The target was the GntR-type helix-turn-helix domain of a putative transcriptional regulator of 2-aminoethylphosphonate degradation operons from Salmonella typhimurium: IPQYLLIKAQLQARIQSGALKSGDKLPSERELCAIFNTTRITIRESLAQLESSGLIWRADRRGWFVTPE

The starting binder was a 124-residue nanobody: QVQLQESGGGLVQPGGSLRLSCAASGFSLDFYPMSWVRQAPGEGREWVSGIKGIGGITDYADSVKGRFTIARDNVKNTLYLLMDSLKSDDTAVYYCAKDGAGKDSRYLADVDSWGQGTQVTVSS

Predicted starting complex, target first:
Amino acid sequence: IPQYLLIKAQLQARIQSGALKSGDKLPSERELCAIFNTTRITIRESLAQLESSGLIWRADRRGWFVTPE
Amino acid sequence: QVQLQESGGGLVQPGGSLRLSCAASGFSLDFYPMSWVRQAPGEGREWVSGIKGIGGITDYADSVKGRFTIARDNVKNTLYLLMDSLKSDDTAVYYCAKDGAGKDSRYLADVDSWGQGTQVTVSS
Repeated sequence: IPQYLLIKAQLQARIQSGALKSGDKLPSERELCAIFNTTRITIRESLAQLESSGLIWRADRRGWFVTPE
Repeated sequence: QVQLQESGGGLVQPGGSLRLSCAASGFSLDFYPMSWVRQAPGEGREWVSGIKGIGGITDYADSVKGRFTIARDNVKNTLYLLMDSLKSDDTAVYYCAKDGAGKDSRYLADVDSWGQGTQVTVSS
């Protein structure tokens, strides 16, 4: 199972549980690399999948945020 | 801005119990290692217990194993220390500590944010 799908699932679970709330800022891409012990490419793929699903959005140069309800 | 605010300390008799709380703001605490660290009068800071970010694995100093429980509520963004069977040796200021992403909760040098502390006094 590709690592980016596992990371996507973990972030999605946090959004669904309310541990990451509507409008919350995610850790930076660099922090996510450290948190998950993985590459920037893997993190970016996970985030792209979450964005495609409408769960997060990118604020220009400020990072990734959970989509408001 | 990262902030950590401890509460729940107080005066308790030996054998008593307390629950400490640490309200976190400015970050989601389940991504980062979190720990409780105490400082008794005239002594250095002593790591007490930690919880890893992802996975939530807990660990304890030998001096508190079986008596203290670290817990967190990720929805309330709050860290807890449940202290049972308190002894006079547990008297200290208890600090909530946040480590950097990907760090180990055991190393005080890895702490990037500290709370102001809450006093626990176990009086015989």

The site combined helical and loop residues, numbered sequentially here, as is the nanobody. In the binder's CDR1, Phe31 lay against target Leu11, Arg14, Leu20, Pro27 and Ile35, while Asp30 formed a salt bridge with target Arg14 and Tyr32 hydrogen-bonded to target Glu31. Ile54 in CDR2 rested on target Ile35 and Phe36, Ala101 in CDR3 met target Glu31 and Ile35, and framework Val75 made a backbone hydrogen bond to target Lys21. All structures and outcomes here were computed rather than measured.

With phenylalanine in place of Ile54 and threonine in place of Gly102, the binder was predicted to bind far worse than the starting design. No reliable pose emerged. Gly102 had only grazed target Ala34 and Ile35, so added bulk at either position may have crowded that helix.

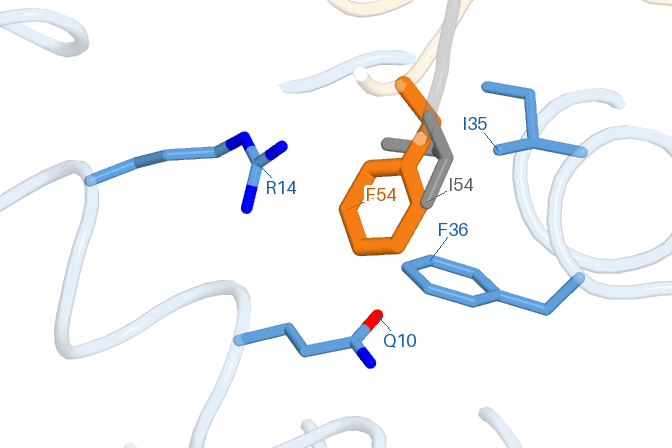
Phenylalanine in place of binder Ile54, with the old side chain gray, the new one orange, and target Gln10, Arg14, Ile35 and Phe36 blue. In every panel, a dashed line is a polar contact in that particular model; the text counts only contacts that most of the models share.

Given asparagine in place of Tyr32 and tryptophan in place of Ile54, the binder was expected to form a far less stable complex. Its placement was uncertain. Asparagine may have been too short to reach target Glu31, or tryptophan too large beside target Ile35 and Phe36.

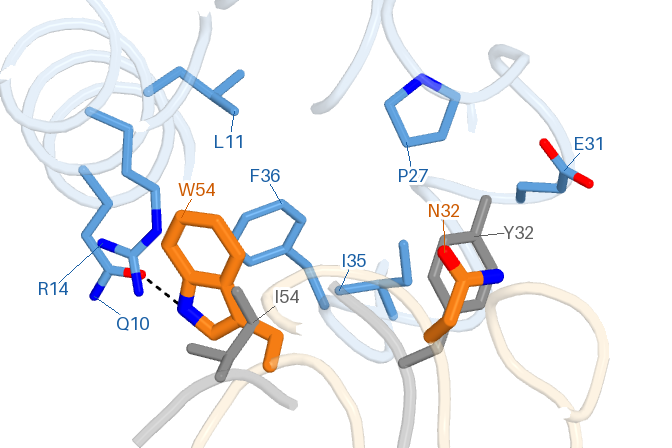
Tryptophan at binder position 54 and asparagine at 32, with target residues including Pro27, Glu31, Ile35 and Phe36.

The mutant with glutamate in place of Asp30 and methionine in place of Gly102 was predicted to bind far less avidly than the starting design. It could not be positioned with confidence. Glutamate kept the negative charge, but its extra length might have disturbed the salt bridge to target Arg14, or methionine might have lacked room.

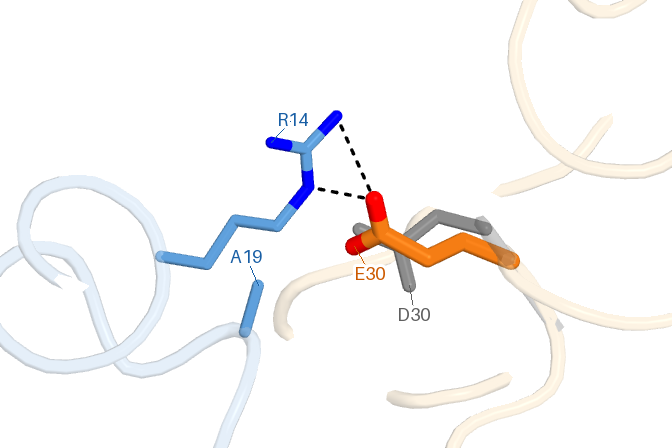
Glutamate in place of binder Asp30, with target Arg14 and Ala19.

For histidine in place of Ser28 and aspartate in place of Ile54, predicted binding was about unchanged. Ser28 had only skimmed the target's loop, whereas His28 leaned on target Leu20 and Asp24 and hydrogen-bonded to Asp24 and the Ala19 backbone. Asp54, however, gave up the packing against target Ile35 and Phe36. A gain may have offset a loss, and neither substitution was kept.

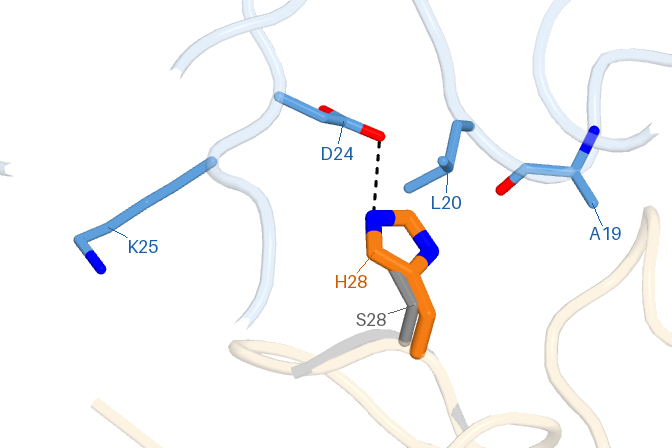
Histidine in place of binder Ser28, with target Ala19, Leu20, Asp24 and Lys25.

Aspartate in place of Phe31, with methionine in place of Gly102, sharply reduced predicted affinity and left no trustworthy pose. Trading an aromatic ring for a small charged group probably suited the largely hydrophobic patch around target Leu11 and Leu20 poorly, although methionine could also have contributed.

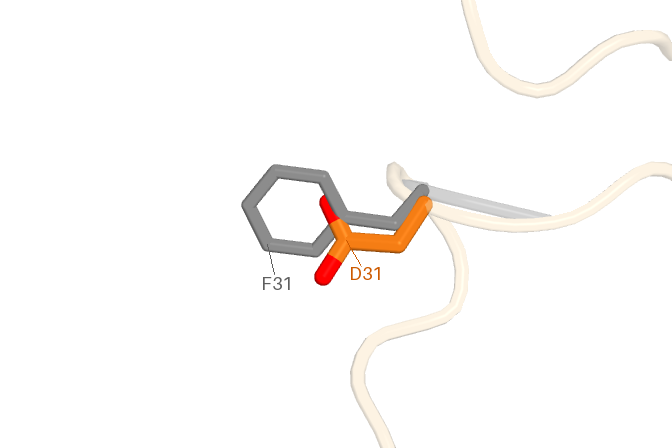
Aspartate in place of binder Phe31, with the old binder laid onto the new pose.

Glutamate in place of Asp30 and lysine in place of Tyr32 greatly weakened modelled binding. Lysine could in principle have paired with target Glu31, but no dependable complex was found. The substitutions may have upset the polar contacts on both sides of binder Phe31.

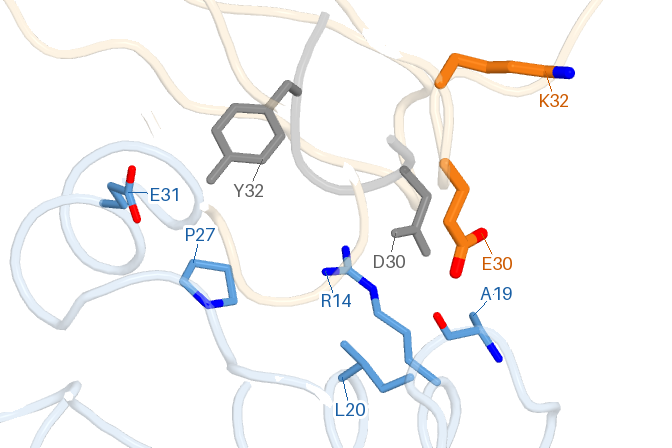
Glutamate at binder position 30 and lysine at 32, with target residues including Arg14, Pro27 and Glu31.

With histidine in place of Tyr32 and valine in place of Ile54, the binder was predicted to bind far worse, and its pose was doubtful. Both substitutions kept something of the original chemistry in a smaller side chain, so reach toward target Glu31 or toward target Ile35 and Phe36 may have mattered.

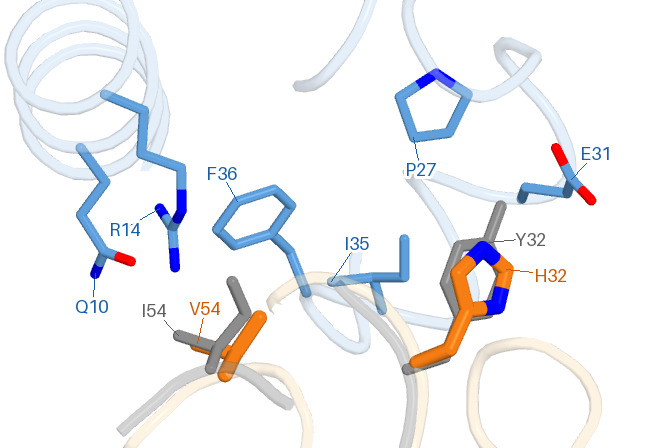
Valine at binder position 54 and histidine at 32, with target residues including Glu31, Ile35 and Phe36.

Once the binder acquired leucine in place of Ile54 and aspartate in place of Tyr107, the complex was expected to be slightly more stable. Leucine covered target Ile35 and Phe36 as isoleucine had, and position 107 in CDR3 made no lasting target contact in either form. The contacts did not explain the small gain, but this mutant became the best design so far.

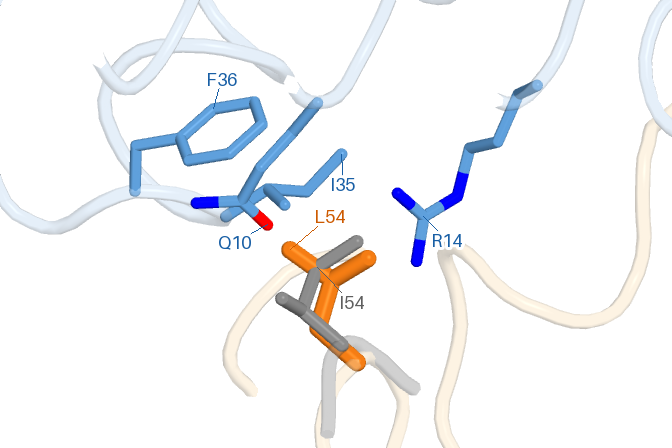
Leucine in place of binder Ile54, with target Gln10, Arg14, Ile35 and Phe36.

The mutant adding glutamate in place of Asp30 and tyrosine in place of Ala101 was predicted to bind far less avidly than that design. Its contacts could not be read reliably. Asp30 had both packed against and paired with target Arg14, and Ala101 had sat against target Glu31 and Ile35, where a tyrosine ring may not have fitted.

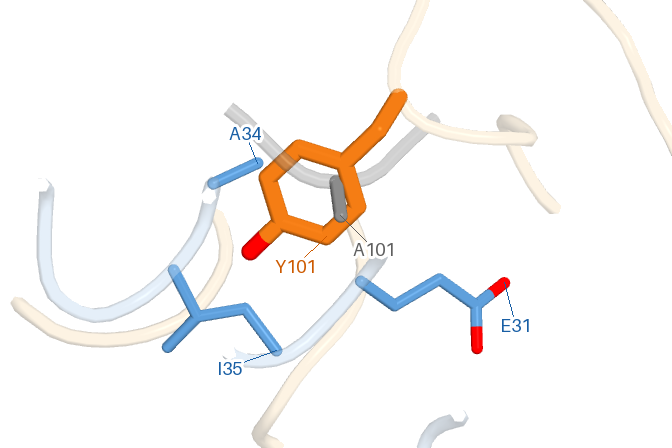
Tyrosine in place of binder Ala101, with target Glu31, Ala34 and Ile35.

For alanine in place of Phe31 and phenylalanine in place of Leu54, predicted binding was much weaker than for the best design so far, with no convincing pose. A methyl group presumably could not cover the surface that Phe31 had occupied. Every mutant with an aromatic residue at 54 had also fared badly, though always alongside another substitution.

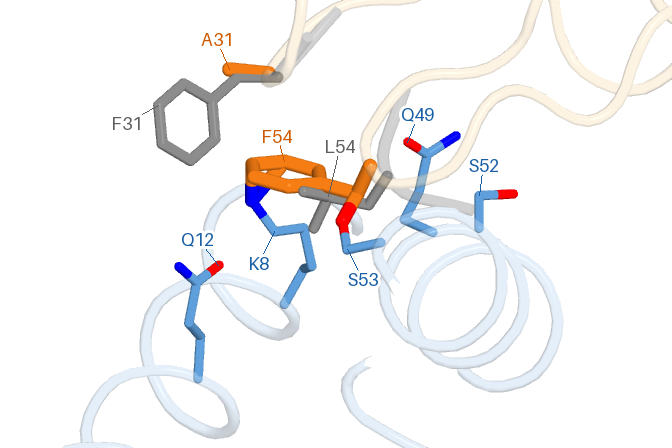
Phenylalanine at binder position 54 and alanine at 31, with the old binder laid onto the new pose and target Lys8, Gln12, Gln49, Ser52 and Ser53 drawn.

Threonine in place of Ser28, glutamine in place of Asp99 and tyrosine in place of Asp107 together greatly enhanced predicted affinity. Thr28 settled against target Leu20, which serine had only brushed, plausibly through its extra methyl group. Neither CDR3 position held a steady target contact before or after, but indirect effects could not be excluded. This mutant, with the original Tyr107 restored, became the best design so far.

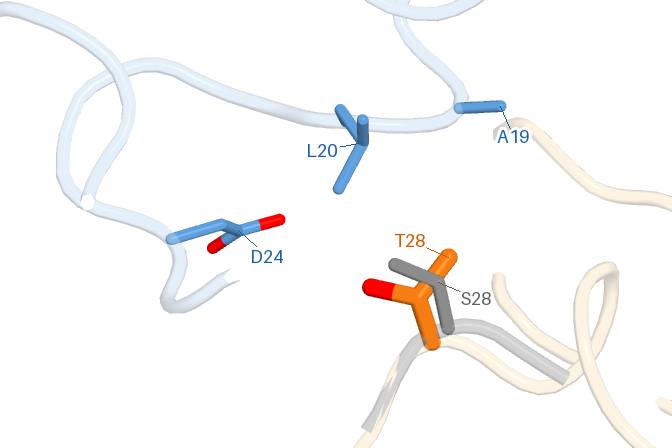
Threonine in place of binder Ser28, with target Ala19, Leu20 and Asp24.

Valine in place of Thr28 and glutamate in place of Phe31 severely weakened computed binding and left the binder's position unresolved. Valine resembles threonine in shape and could conceivably have stayed against target Leu20. Replacing the central ring with a charge seemed the likelier cause, although the two were not separated.

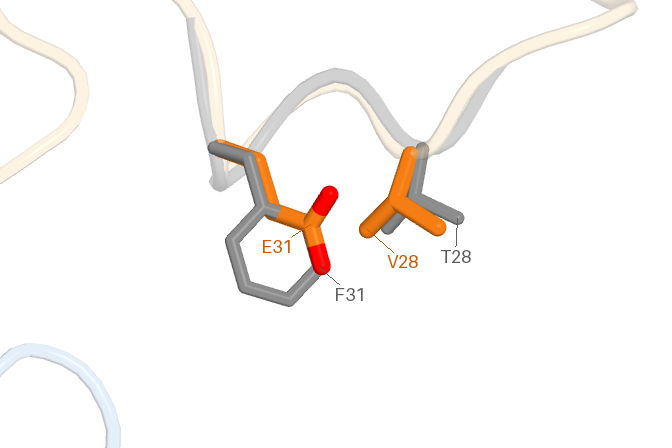
Glutamate at binder position 31 and valine at 28, with the old binder laid onto the new pose.

With asparagine in place of Thr28 and serine in place of Lys52, the binder was predicted to bind about as well as the best design so far. Asn28 stayed against target Leu20 and added hydrogen bonds to target Asp24 and the Ala19 backbone, while binder Asp30 gained packing against target Arg14. Position 52 in CDR2 had no steady target partner either way. The new bonds may only have repaid the cost of shedding water, and the mutant was not carried forward.

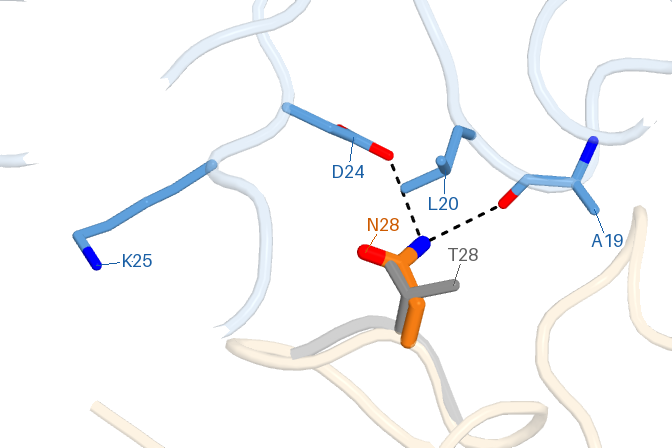
Asparagine in place of binder Thr28, with target Ala19, Leu20, Asp24 and Lys25.

Given serine in place of Lys52 and glutamate in place of Gly55, the binder was expected to form a more stable complex, and both substitutions were kept. Gly55 had lightly touched target Arg14, but neither new residue engaged the target consistently. Binder Asp30 gained packing against Arg14, as it had without net benefit in the previous mutant, so the contacts left the improvement unexplained. A more negative CDR2 might have suited that nearby arginine.

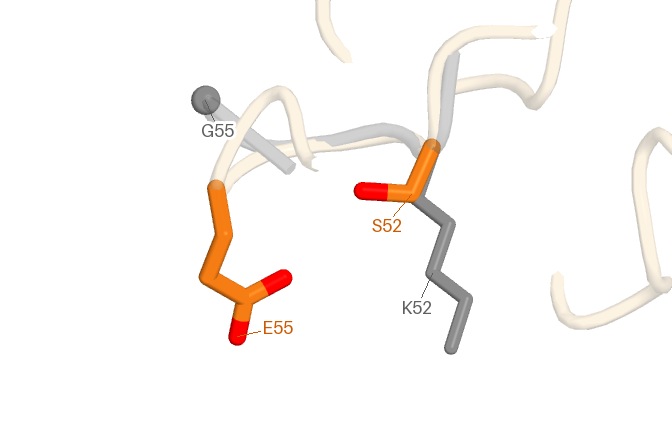
Glutamate in place of binder Gly55 and serine in place of binder Lys52.

That mutant was the best design overall: QVQLQESGGGLVQPGGSLRLSCAASGFTLDFYPMSWVRQAPGEGREWVSGISGLEGITDYADSVKGRFTIARDNVKNTLYLLMDSLKSDDTAVYYCAKQGAGKDSRYLADVDSWGQGTQVTVSS

It differed from the start by Thr28, Ser52, Leu54, Glu55 and Gln99, and was predicted to bind far better, with a confidently modelled interface.

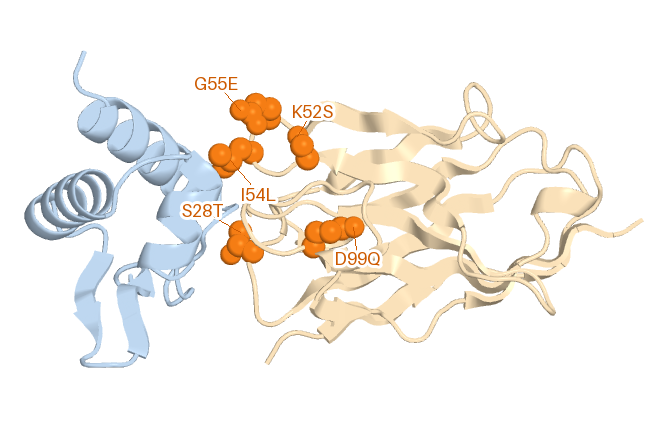
The whole final complex, with the target pale blue, the binder pale orange and the side chains that differ from the start as orange spheres.

The predictions favored a binder built around an aromatic Phe31 on the patch formed by target Leu11, Arg14, Leu20, Pro27 and Ile35. Beside it, they favored the short acid Asp30 facing target Arg14, and Tyr32 lying on target Pro27 and hydrogen-bonding to Glu31. Aliphatic Leu54 against target Ile35 and Phe36, small Ala101 against target Glu31 and Ile35, Thr28 against target Leu20, and the backbone bond from Val75 to target Lys21 completed the interface. Binder Ser52, Glu55 and Gln99 accompanied predicted gains without steady contacts.

The predictions disfavored mutants with small or acidic residues at binder position 31, replacements for Tyr32, glutamate at 30, aromatic rings at 54, or added bulk at 101 and 102. Each came paired with another substitution, so these warnings remained inferences. Overall, the models favored preserving binder residues 30 to 32 and making modest changes around them.